# Side chains at the interface with a Caproicibacterium flavodoxin-like protein

The target is a flavodoxin-like domain-containing protein from Caproicibacterium, possibly just one domain of it.

Target sequence: MNIKILYMSKKNTKKVAEAMAQTLGVPAQRIEDADLLQKTKLLFLGFGIYGGNPPQKLNDFLAKLKPENIQNIVLFTTSARGKDQTAPVREKLQAQGLNVAEKTFSGKGRFLFMNSKEPGRETLEAAQRFASETVKQEQKRP

The starting design, a 79-residue helical minibinder: MSKKKIEKYVKGYEELFGDAEKYAPELPKDPKKLKKKIKEWDEEIEDIADLEGDPEFVEKLKKLYKKHVEDVIEYKKNN

Predicted structure:
Amino acid sequence: MNIKILYMSKKNTKKVAEAMAQTLGVPAQRIEDADLLQKTKLLFLGFGIYGGNPPQKLNDFLAKLKPENIQNIVLFTTSARGKDQTAPVREKLQAQGLNVAEKTFSGKGRFLFMNSKEPGRETLEAAQRFASETVKQEQKRP
Amino acid sequence: MSKKKIEKYVKGYEELFGDAEKYAPELPKDPKKLKKKIKEWDEEIEDIADLEGDPEFVEKLKKLYKKHVEDVIEYKKNN
Repeated sequence: MNIKILYMSKKNTKKVAEAMAQTLGVPAQRIEDADLLQKTKLLFLGFGIYGGNPPQKLNDFLAKLKPENIQNIVLFTTSARGKDQTAPVREKLQAQGLNVAEKTFSGKGRFLFMNSKEPGRETLEAAQRFASETVKQEQKRP
Repeated sequence: MSKKKIEKYVKGYEELFGDAEKYAPELPKDPKKLKKKIKEWDEEIEDIADLEGDPEFVEKLKKLYKKHVEDVIEYKKNN
């Protein structure tokens, strides 16, 4: 199975992506470094949520994703509150004809005075379990 | 960014920053340690500014942030 882990993050979501990469045995890469022409069965796409919103510059990258190259996308995020705030990204990808998994990973990350130790061990281990379960479910898809 | 999107993003940060009393009790009382923590926050704000890129949003974010840093410093002086 061809799996990619890509992220747009300087610290929080990068740590989550690296934890997933360790468990799945594939590298975590910045979106700037991605080879988008390589056929990918499962793409883990991670980004930080700042003030309740995805980073504005993420949109330039989303526009490059093509359904002929990517079978399924799984979103993962970190934020100060740890809430799933991926809907705008999901909607944009679906409008481009991409398949996006219903389940997402959302964890807490450090933001200034908040969550100074996040993403901590429990958060990273939860991300690893999520990643393993996601790959297991993807193996069952036609 | 449109003005509407900028207003949405700024509101999100305003809600996230909240009141100084919510977070300041856990911060160092030692002025040198507090200054070091604030410098780390300054770097985080610059990272966010880089990811967003819009000059009008960045200006508003930094105003909001500066006010919250001032509130934290004032709280620590009095507590």

The target's site consists mostly of loops. It includes a largely hydrophobic stretch from Phe111 to Met114, a segment from Tyr50 to Lys57, and the positively charged Lys10, Arg81 and Arg110.

However plausible, all structures and binding effects here are computed, not measured. Each design makes replacements in the parent, the best binder so far, which is initially the starting design.

## Phe17→Ala/Glu40→Phe

Q: Binder Phe17 rests on target Phe111, Leu112 and Phe113, while Glu40 forms a salt bridge with target Arg110. Consider Phe17→Ala/Glu40→Phe. Does it raise, lower or preserve predicted binding?

A: It lowers it, and the parent stays. No reliable pose emerges. Losing the ring probably leaves a hydrophobic gap, though the lost charge pair may also matter.

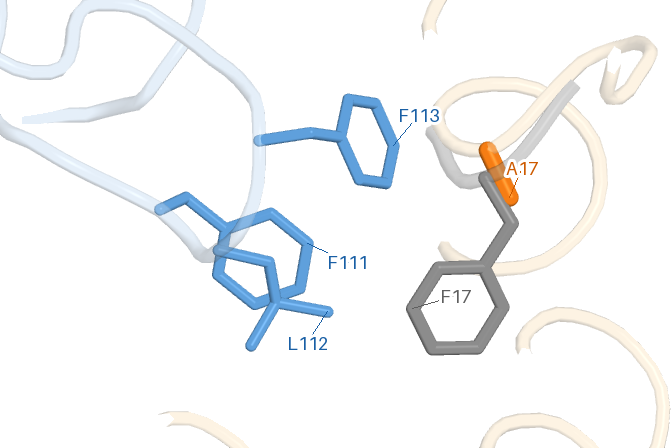
Phe17→Ala, overlaid on the parent's pose, near target Phe111, Leu112 and Phe113, with the old side chain gray, the new one orange and target residues blue. In every panel, a dashed line is a polar contact in that particular model; only those that persist from model to model count as bonds in the text.

## Leu16→His/Asp50→Gln

Q: Binder Leu16 touches target Ala80, Phe111 and Met114; Asp50 pairs with target Lys10 and hydrogen-bonds through its backbone to Lys57. Rank Leu16→His/Asp50→Gln against the parent: which is predicted to bind more strongly?

A: The parent. The variant's placement is uncertain, but a polar ring among greasy neighbors and a neutralized salt bridge are both plausible costs.

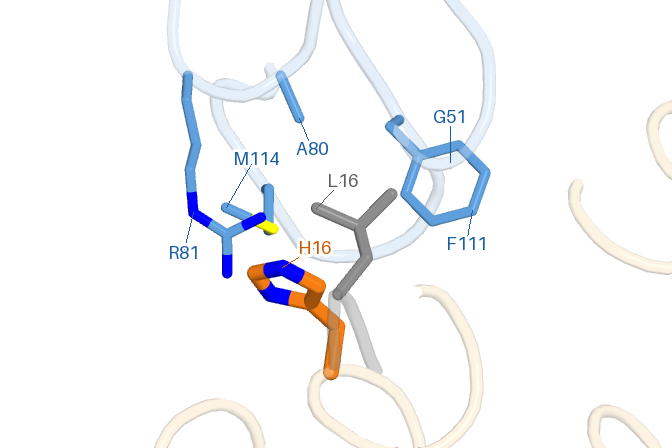
Leu16→His, overlaid on the parent's pose, near target Ala80, Phe111 and Met114.

## Glu44→Pro/Glu52→Tyr

Q: Binder Glu44 pairs with target Arg110 and hydrogen-bonds to the Leu112 backbone; Glu52 touches target Pro55 and bonds to the Gln56 backbone. Would Glu44→Pro/Glu52→Tyr be expected to bind less well than the parent?

A: Yes, much weaker binding is predicted, with no dependable pose. Proline probably disrupts the second helix, and both glutamates' hydrogen bonds are at risk.

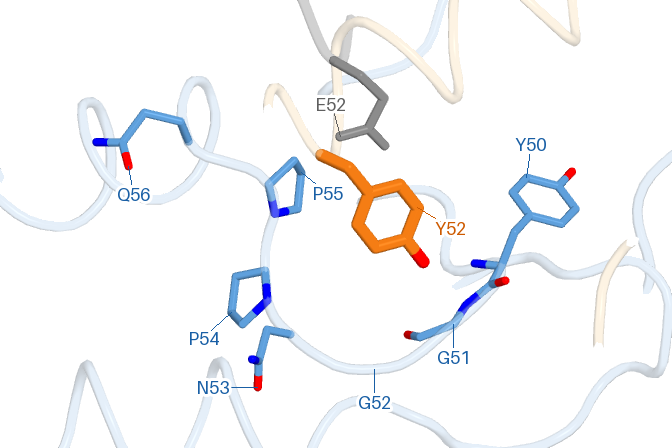
Glu52→Tyr near target Pro54, Pro55 and Gln56.

## Glu15→Asn/Glu44→Gly

Q: Binder Glu15 grazes target Arg81, while Glu44 holds target Arg110 and Leu112. If Glu15→Asn/Glu44→Gly went into the binder, would the modelled complex be more or less stable?

A: Less stable, so the parent stands. The geometry is unresolved, but glycine offers no side chain for hydrogen bonding and tends to loosen helices.

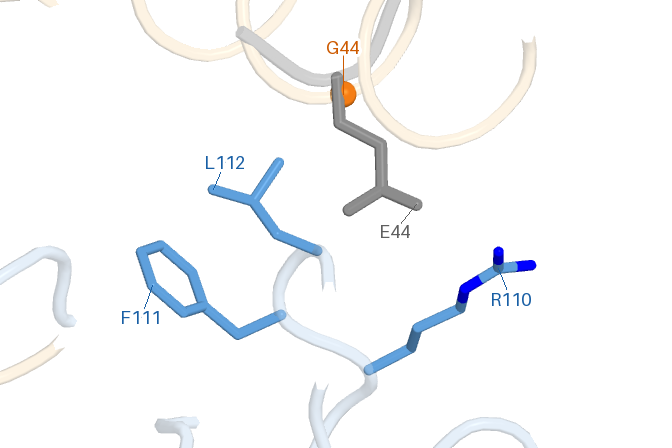
Glu44→Gly near target Arg110, Phe111 and Leu112.

## Gly12→Thr/Tyr13→Glu/Ile45→Trp

Q: Binder Gly12 brushes target Gly51, Tyr13 lies against target Tyr50, Gly51 and Phe111, and Ile45 meets target Leu112. What does Gly12→Thr/Tyr13→Glu/Ile45→Trp do to predicted binding?

A: It lowers it sharply, leaving no trustworthy pose. Glutamate puts charge where a ring lay, and the other two replacements may crowd the interface.

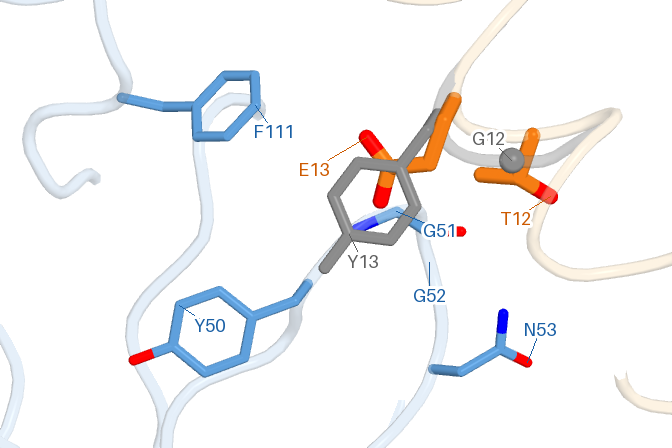
Tyr13→Glu and Gly12→Thr, overlaid on the parent's pose, near target Tyr50, Gly51 and Phe111.

## Leu16→Ile/Phe17→Leu/Glu44→Tyr

Q: Binder Leu16 and Phe17 flank target Phe111, and Glu44 bonds to target Arg110 and Leu112. Which is expected to bind more strongly, Leu16→Ile/Phe17→Leu/Glu44→Tyr or the parent?

A: The parent. The variant cannot be placed reliably. Hydrophobicity alone may not suffice at 16 and 17, or tyrosine may fit poorly at 44.

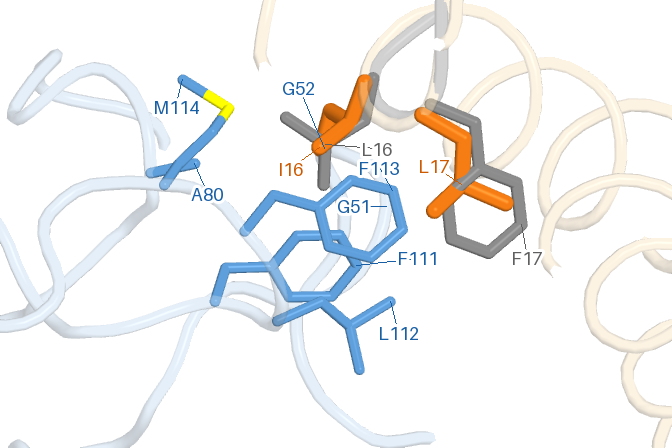
Leu16→Ile and Phe17→Leu near target Ala80 and Phe111 through Met114.

## Gly18→Ala/Glu44→Gln

Q: Binder Gly18 has no lasting target contact, while Glu44 engages target Arg110 and the Leu112 backbone. Would weaker binding be expected from Gly18→Ala/Glu44→Gln?

A: No, far better binding is predicted, and this design becomes the parent. Gln44 hydrogen-bonds to target Arg110 and to the backbones of Arg110 and Leu112. Elsewhere, binder Asp19 gains a salt bridge with target Arg81, while Glu40 loses its own with Arg110.

An amide both donates and accepts hydrogen bonds, which may suit this exposed backbone. Ala18 stays off the target but may steady the first helix, so the credit cannot be divided.

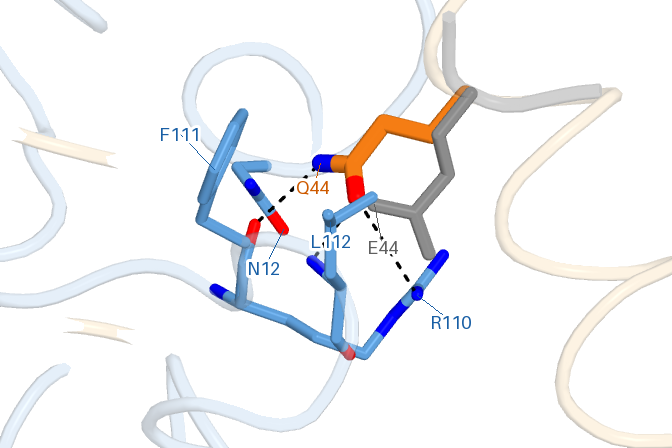
Glu44→Gln near target Arg110, Phe111 and Leu112.

## Tyr23→His/Glu59→Lys

Q: Binder Tyr23 leans on target Phe113 and Met114; Glu59 makes no steady contact. With Tyr23→His/Glu59→Lys, would the modelled complex be more or less stable?

A: Much more stable, and both replacements carry forward. His23 keeps the same partners, and Lys59 remains off the interface. The contacts do not explain so large a gain.

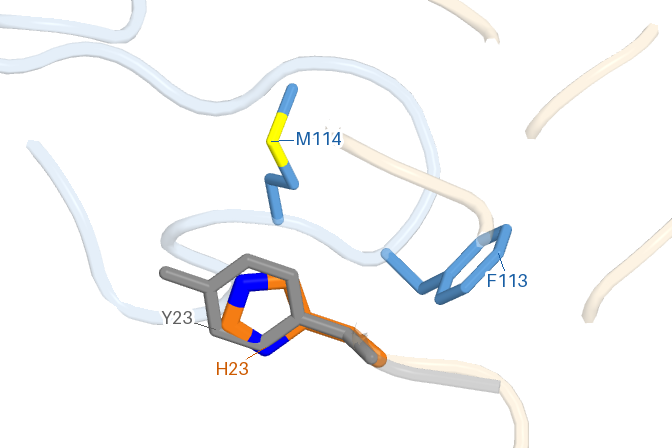
Tyr23→His beside target Phe113 and Met114.

## Glu52→Pro/His68→Val

Q: Binder Glu52 meets target Pro55 and the Gln56 backbone, and His68 touches target Phe113. Does Glu52→Pro/His68→Val raise, lower or preserve predicted binding?

A: It lowers it greatly, and the parent stays. Pro52 loses hold of the target, and Val68 scarcely reaches Phe113. Proline cannot reproduce glutamate's hydrogen bond, and valine is probably too short.

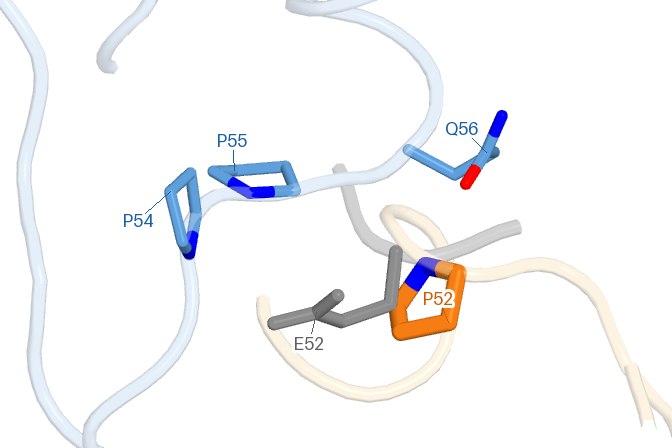
Glu52→Pro near target Pro54, Pro55 and Gln56.

## Tyr9→Phe/Phe17→Asp

Q: Binder Tyr9 touches target Asn53 and hydrogen-bonds to the Pro54 backbone; Phe17 covers target Phe111 and Leu112. Rank Tyr9→Phe/Phe17→Asp against the parent: which has the stronger predicted binding?

A: The parent, by far. The variant finds no convincing pose. Position 9 loses its hydroxyl, and aspartate would put charge against a hydrophobic patch; either could be costly.

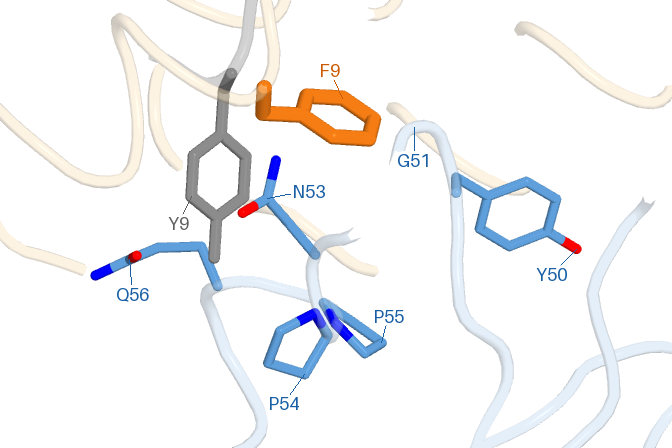
Tyr9→Phe, overlaid on the parent's pose, near target Asn53 and Pro54.

## Tyr13→His/Asp19→Lys

Q: Binder Tyr13 rests on target Tyr50, and Asp19 on target Met114. Would Tyr13→His/Asp19→Lys be expected to bind less well than the parent?

A: Yes, far weaker binding is predicted. His13 still reaches target Tyr50 and adds Gly51, but Lys19 sits close to target Arg81. Repulsion between these positive charges is a likely cause, though the smaller ring may contribute.

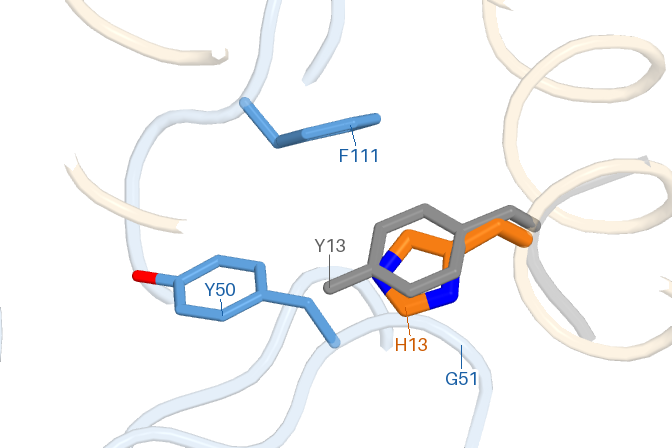
Tyr13→His near target Tyr50, Gly51 and Phe111.

## Tyr13→Leu/Leu16→Val/Gln44→Ser

Q: Binder Tyr13 touches target Tyr50; Leu16 spans target Tyr50, Gly51, Phe111 and Met114; Gln44 bonds to target Arg110 and Leu112. Would Tyr13→Leu/Leu16→Val/Gln44→Ser make the modelled complex more or less stable?

A: Much less stable, so the parent remains. Leu13 contacts Tyr50 and Gly51, but Val16 keeps only Phe111, and Ser44 merely skims Leu112. The shorter side chains at 16 and 44 apparently lack the reach.

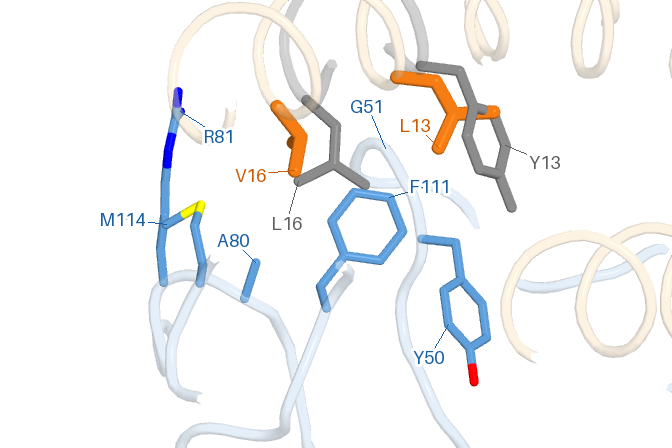
Leu16→Val and Tyr13→Leu near target Tyr50, Gly51, Phe111 and Met114.

## Tyr9→Gln/Leu16→Ile/Ile45→Leu

Q: Binder Tyr9 engages target Asn53 and Pro54, Leu16 sits between target Tyr50 and Phe111, and Ile45 touches target Leu112. Consider Tyr9→Gln/Leu16→Ile/Ile45→Leu. How does predicted binding respond?

A: It falls steeply, and the parent stays. Gln9 hydrogen-bonds to Asn53 instead of Pro54. Ile16 keeps Phe111 but trades its other partners for Arg81, and Leu45 disengages. Leucine and isoleucine branch differently, which may matter on this surface.

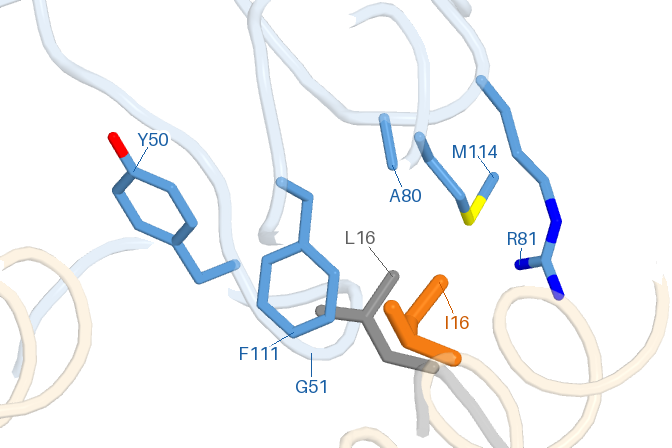
Leu16→Ile near target Tyr50, Arg81 and Phe111.

## Tyr13→Glu/Glu40→Gln

Q: Binder Tyr13 lies on target Tyr50, while Glu40 only brushes target Arg110. Which is predicted to bind more strongly, Tyr13→Glu/Glu40→Gln or the parent?

A: The parent, by a wide margin. Glu13 forms a salt bridge with target Arg81, and Gln40 has no lasting contact. The binder shifts, losing contacts with target Asn53 and Gln56. The new charge pair seemingly cannot repay the lost packing.

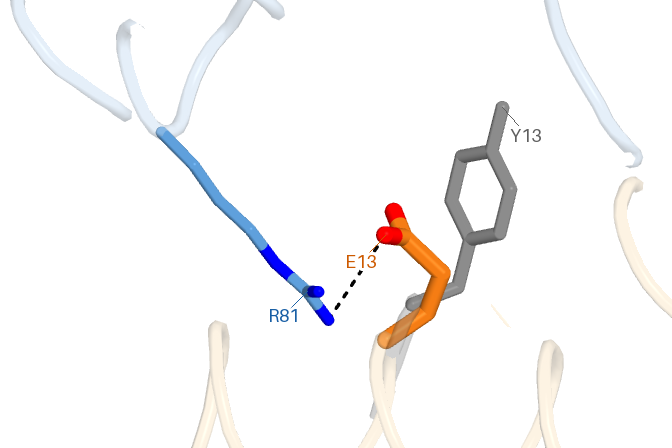
Tyr13→Glu near target Arg81, with the old binder overlaid on the new pose.

## Glu21→Phe/His68→Phe/Asp71→Asn

Q: Binder Glu21 grazes target Phe113, His68 rests against it, and Asp71 has no steady contact. Would weaker binding be expected from Glu21→Phe/His68→Phe/Asp71→Asn?

A: No, better binding is predicted, and this design becomes the parent. Phe68 touches target Leu112 as well as Phe113, while Phe21 and Asn71 make no lasting contact. A larger, nonpolar ring plausibly covers the loop better, though indirect effects of the other replacements remain possible.

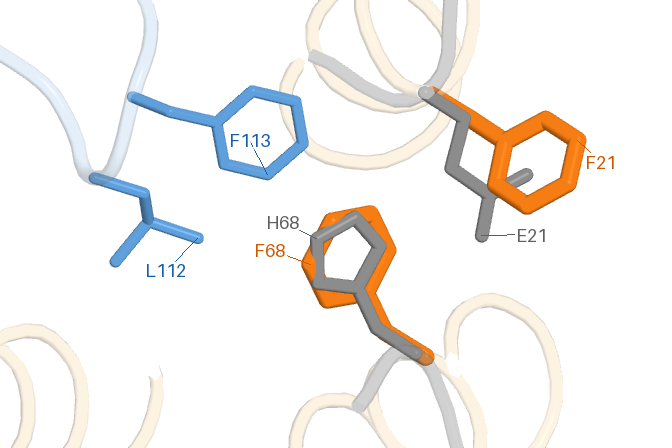
His68→Phe and Glu21→Phe with target Leu112 and Phe113.

## Tyr9→Asn/Leu27→Met/Phe68→Ile

Q: Binder Tyr9 holds target Asn53 and Pro54, Leu27 touches target Phe113, and Phe68 covers target Leu112 and Phe113. If Tyr9→Asn/Leu27→Met/Phe68→Ile went in, would the modelled complex be more or less stable?

A: Far less stable, so the parent stands. Asn9 touches only target Gly51, Met27 keeps Phe113, and Ile68 lets go of Leu112. Binder Met1 and Lys5 also lose target Gln56. Reduced reach at 9 and 68 is a reasonable explanation.

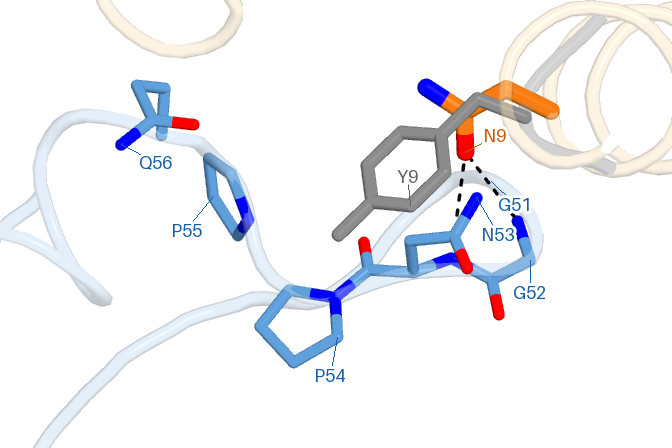
Tyr9→Asn near target Gly51, Asn53 and Pro54.

## Met1→Gln/Asp19→Asn/Leu27→Asn

Q: Binder Met1 touches target Gln56, Asp19 pairs with target Arg81 and contacts Met114, and Leu27 meets target Phe113. Does Met1→Gln/Asp19→Asn/Leu27→Asn raise, lower or preserve predicted binding?

A: It lowers it, and the parent stays. Gln1 disengages, Asn19 only skims Met114, and Asn27 still touches Phe113. Losing the negative charge beside Arg81 probably contributes, as may the lost hydrophobic side chains.

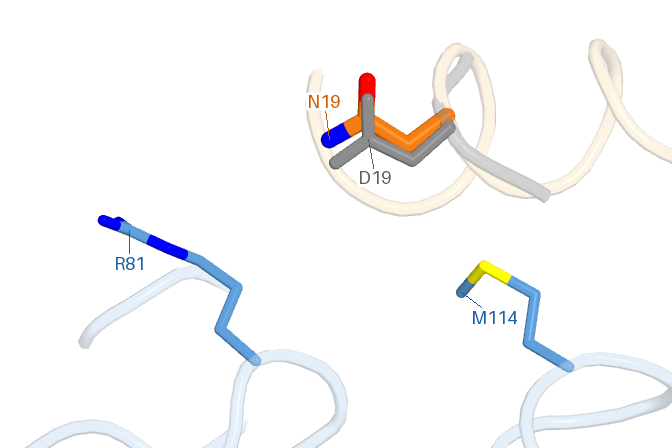
Asp19→Asn near target Arg81 and Met114.

## The best design

The best design carries Gly18→Ala/Glu21→Phe/Tyr23→His/Glu44→Gln/Glu59→Lys/His68→Phe/Asp71→Asn. It is predicted to bind far better than the start, with a confidently modelled interface.

Final sequence: MSKKKIEKYVKGYEELFADAFKHAPELPKDPKKLKKKIKEWDEQIEDIADLEGDPEFVKKLKKLYKKFVENVIEYKKNN

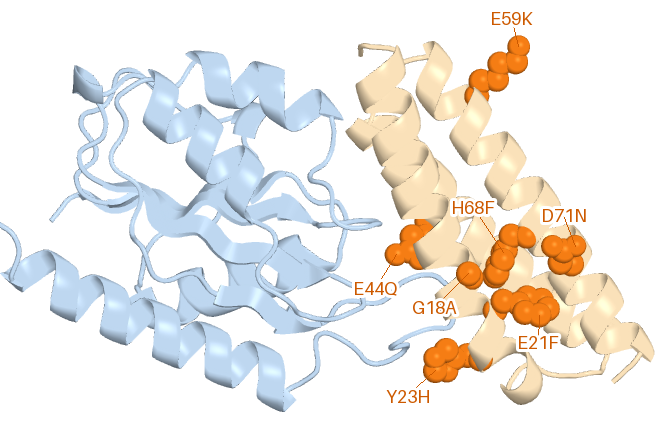
The whole final complex, with the target pale blue, the binder pale orange and side chains that differ from the start as orange spheres.

## What this target wants

Because replacements always come in groups, individual preferences are inferences. The predictions favor hydrophobic cover for the target's Phe111 to Met114 loop, supplied by binder Leu16, Phe17, Trp41, Ile45 and Phe68, with His23 and Leu27 alongside. Binder Tyr13, Leu16 and Ile48 meet target Tyr50.

They also favor polar side chains long enough to reach the target's backbone: binder Tyr9 to Pro54, Gln44 to Arg110 and Leu112, and Glu52 to Gln56. Negative charge appears useful at binder Asp19, facing target Arg81, and Asp50, facing target Lys10 and Lys57.

The predictions argue against charge at binder positions 13 and 17, lysine at 19, proline at 44 or 52, and shorter side chains at 9, 44 and 68. Even isoleucine at 16 appears only in designs predicted to bind less well, suggesting that shape matters along with hydrophobicity.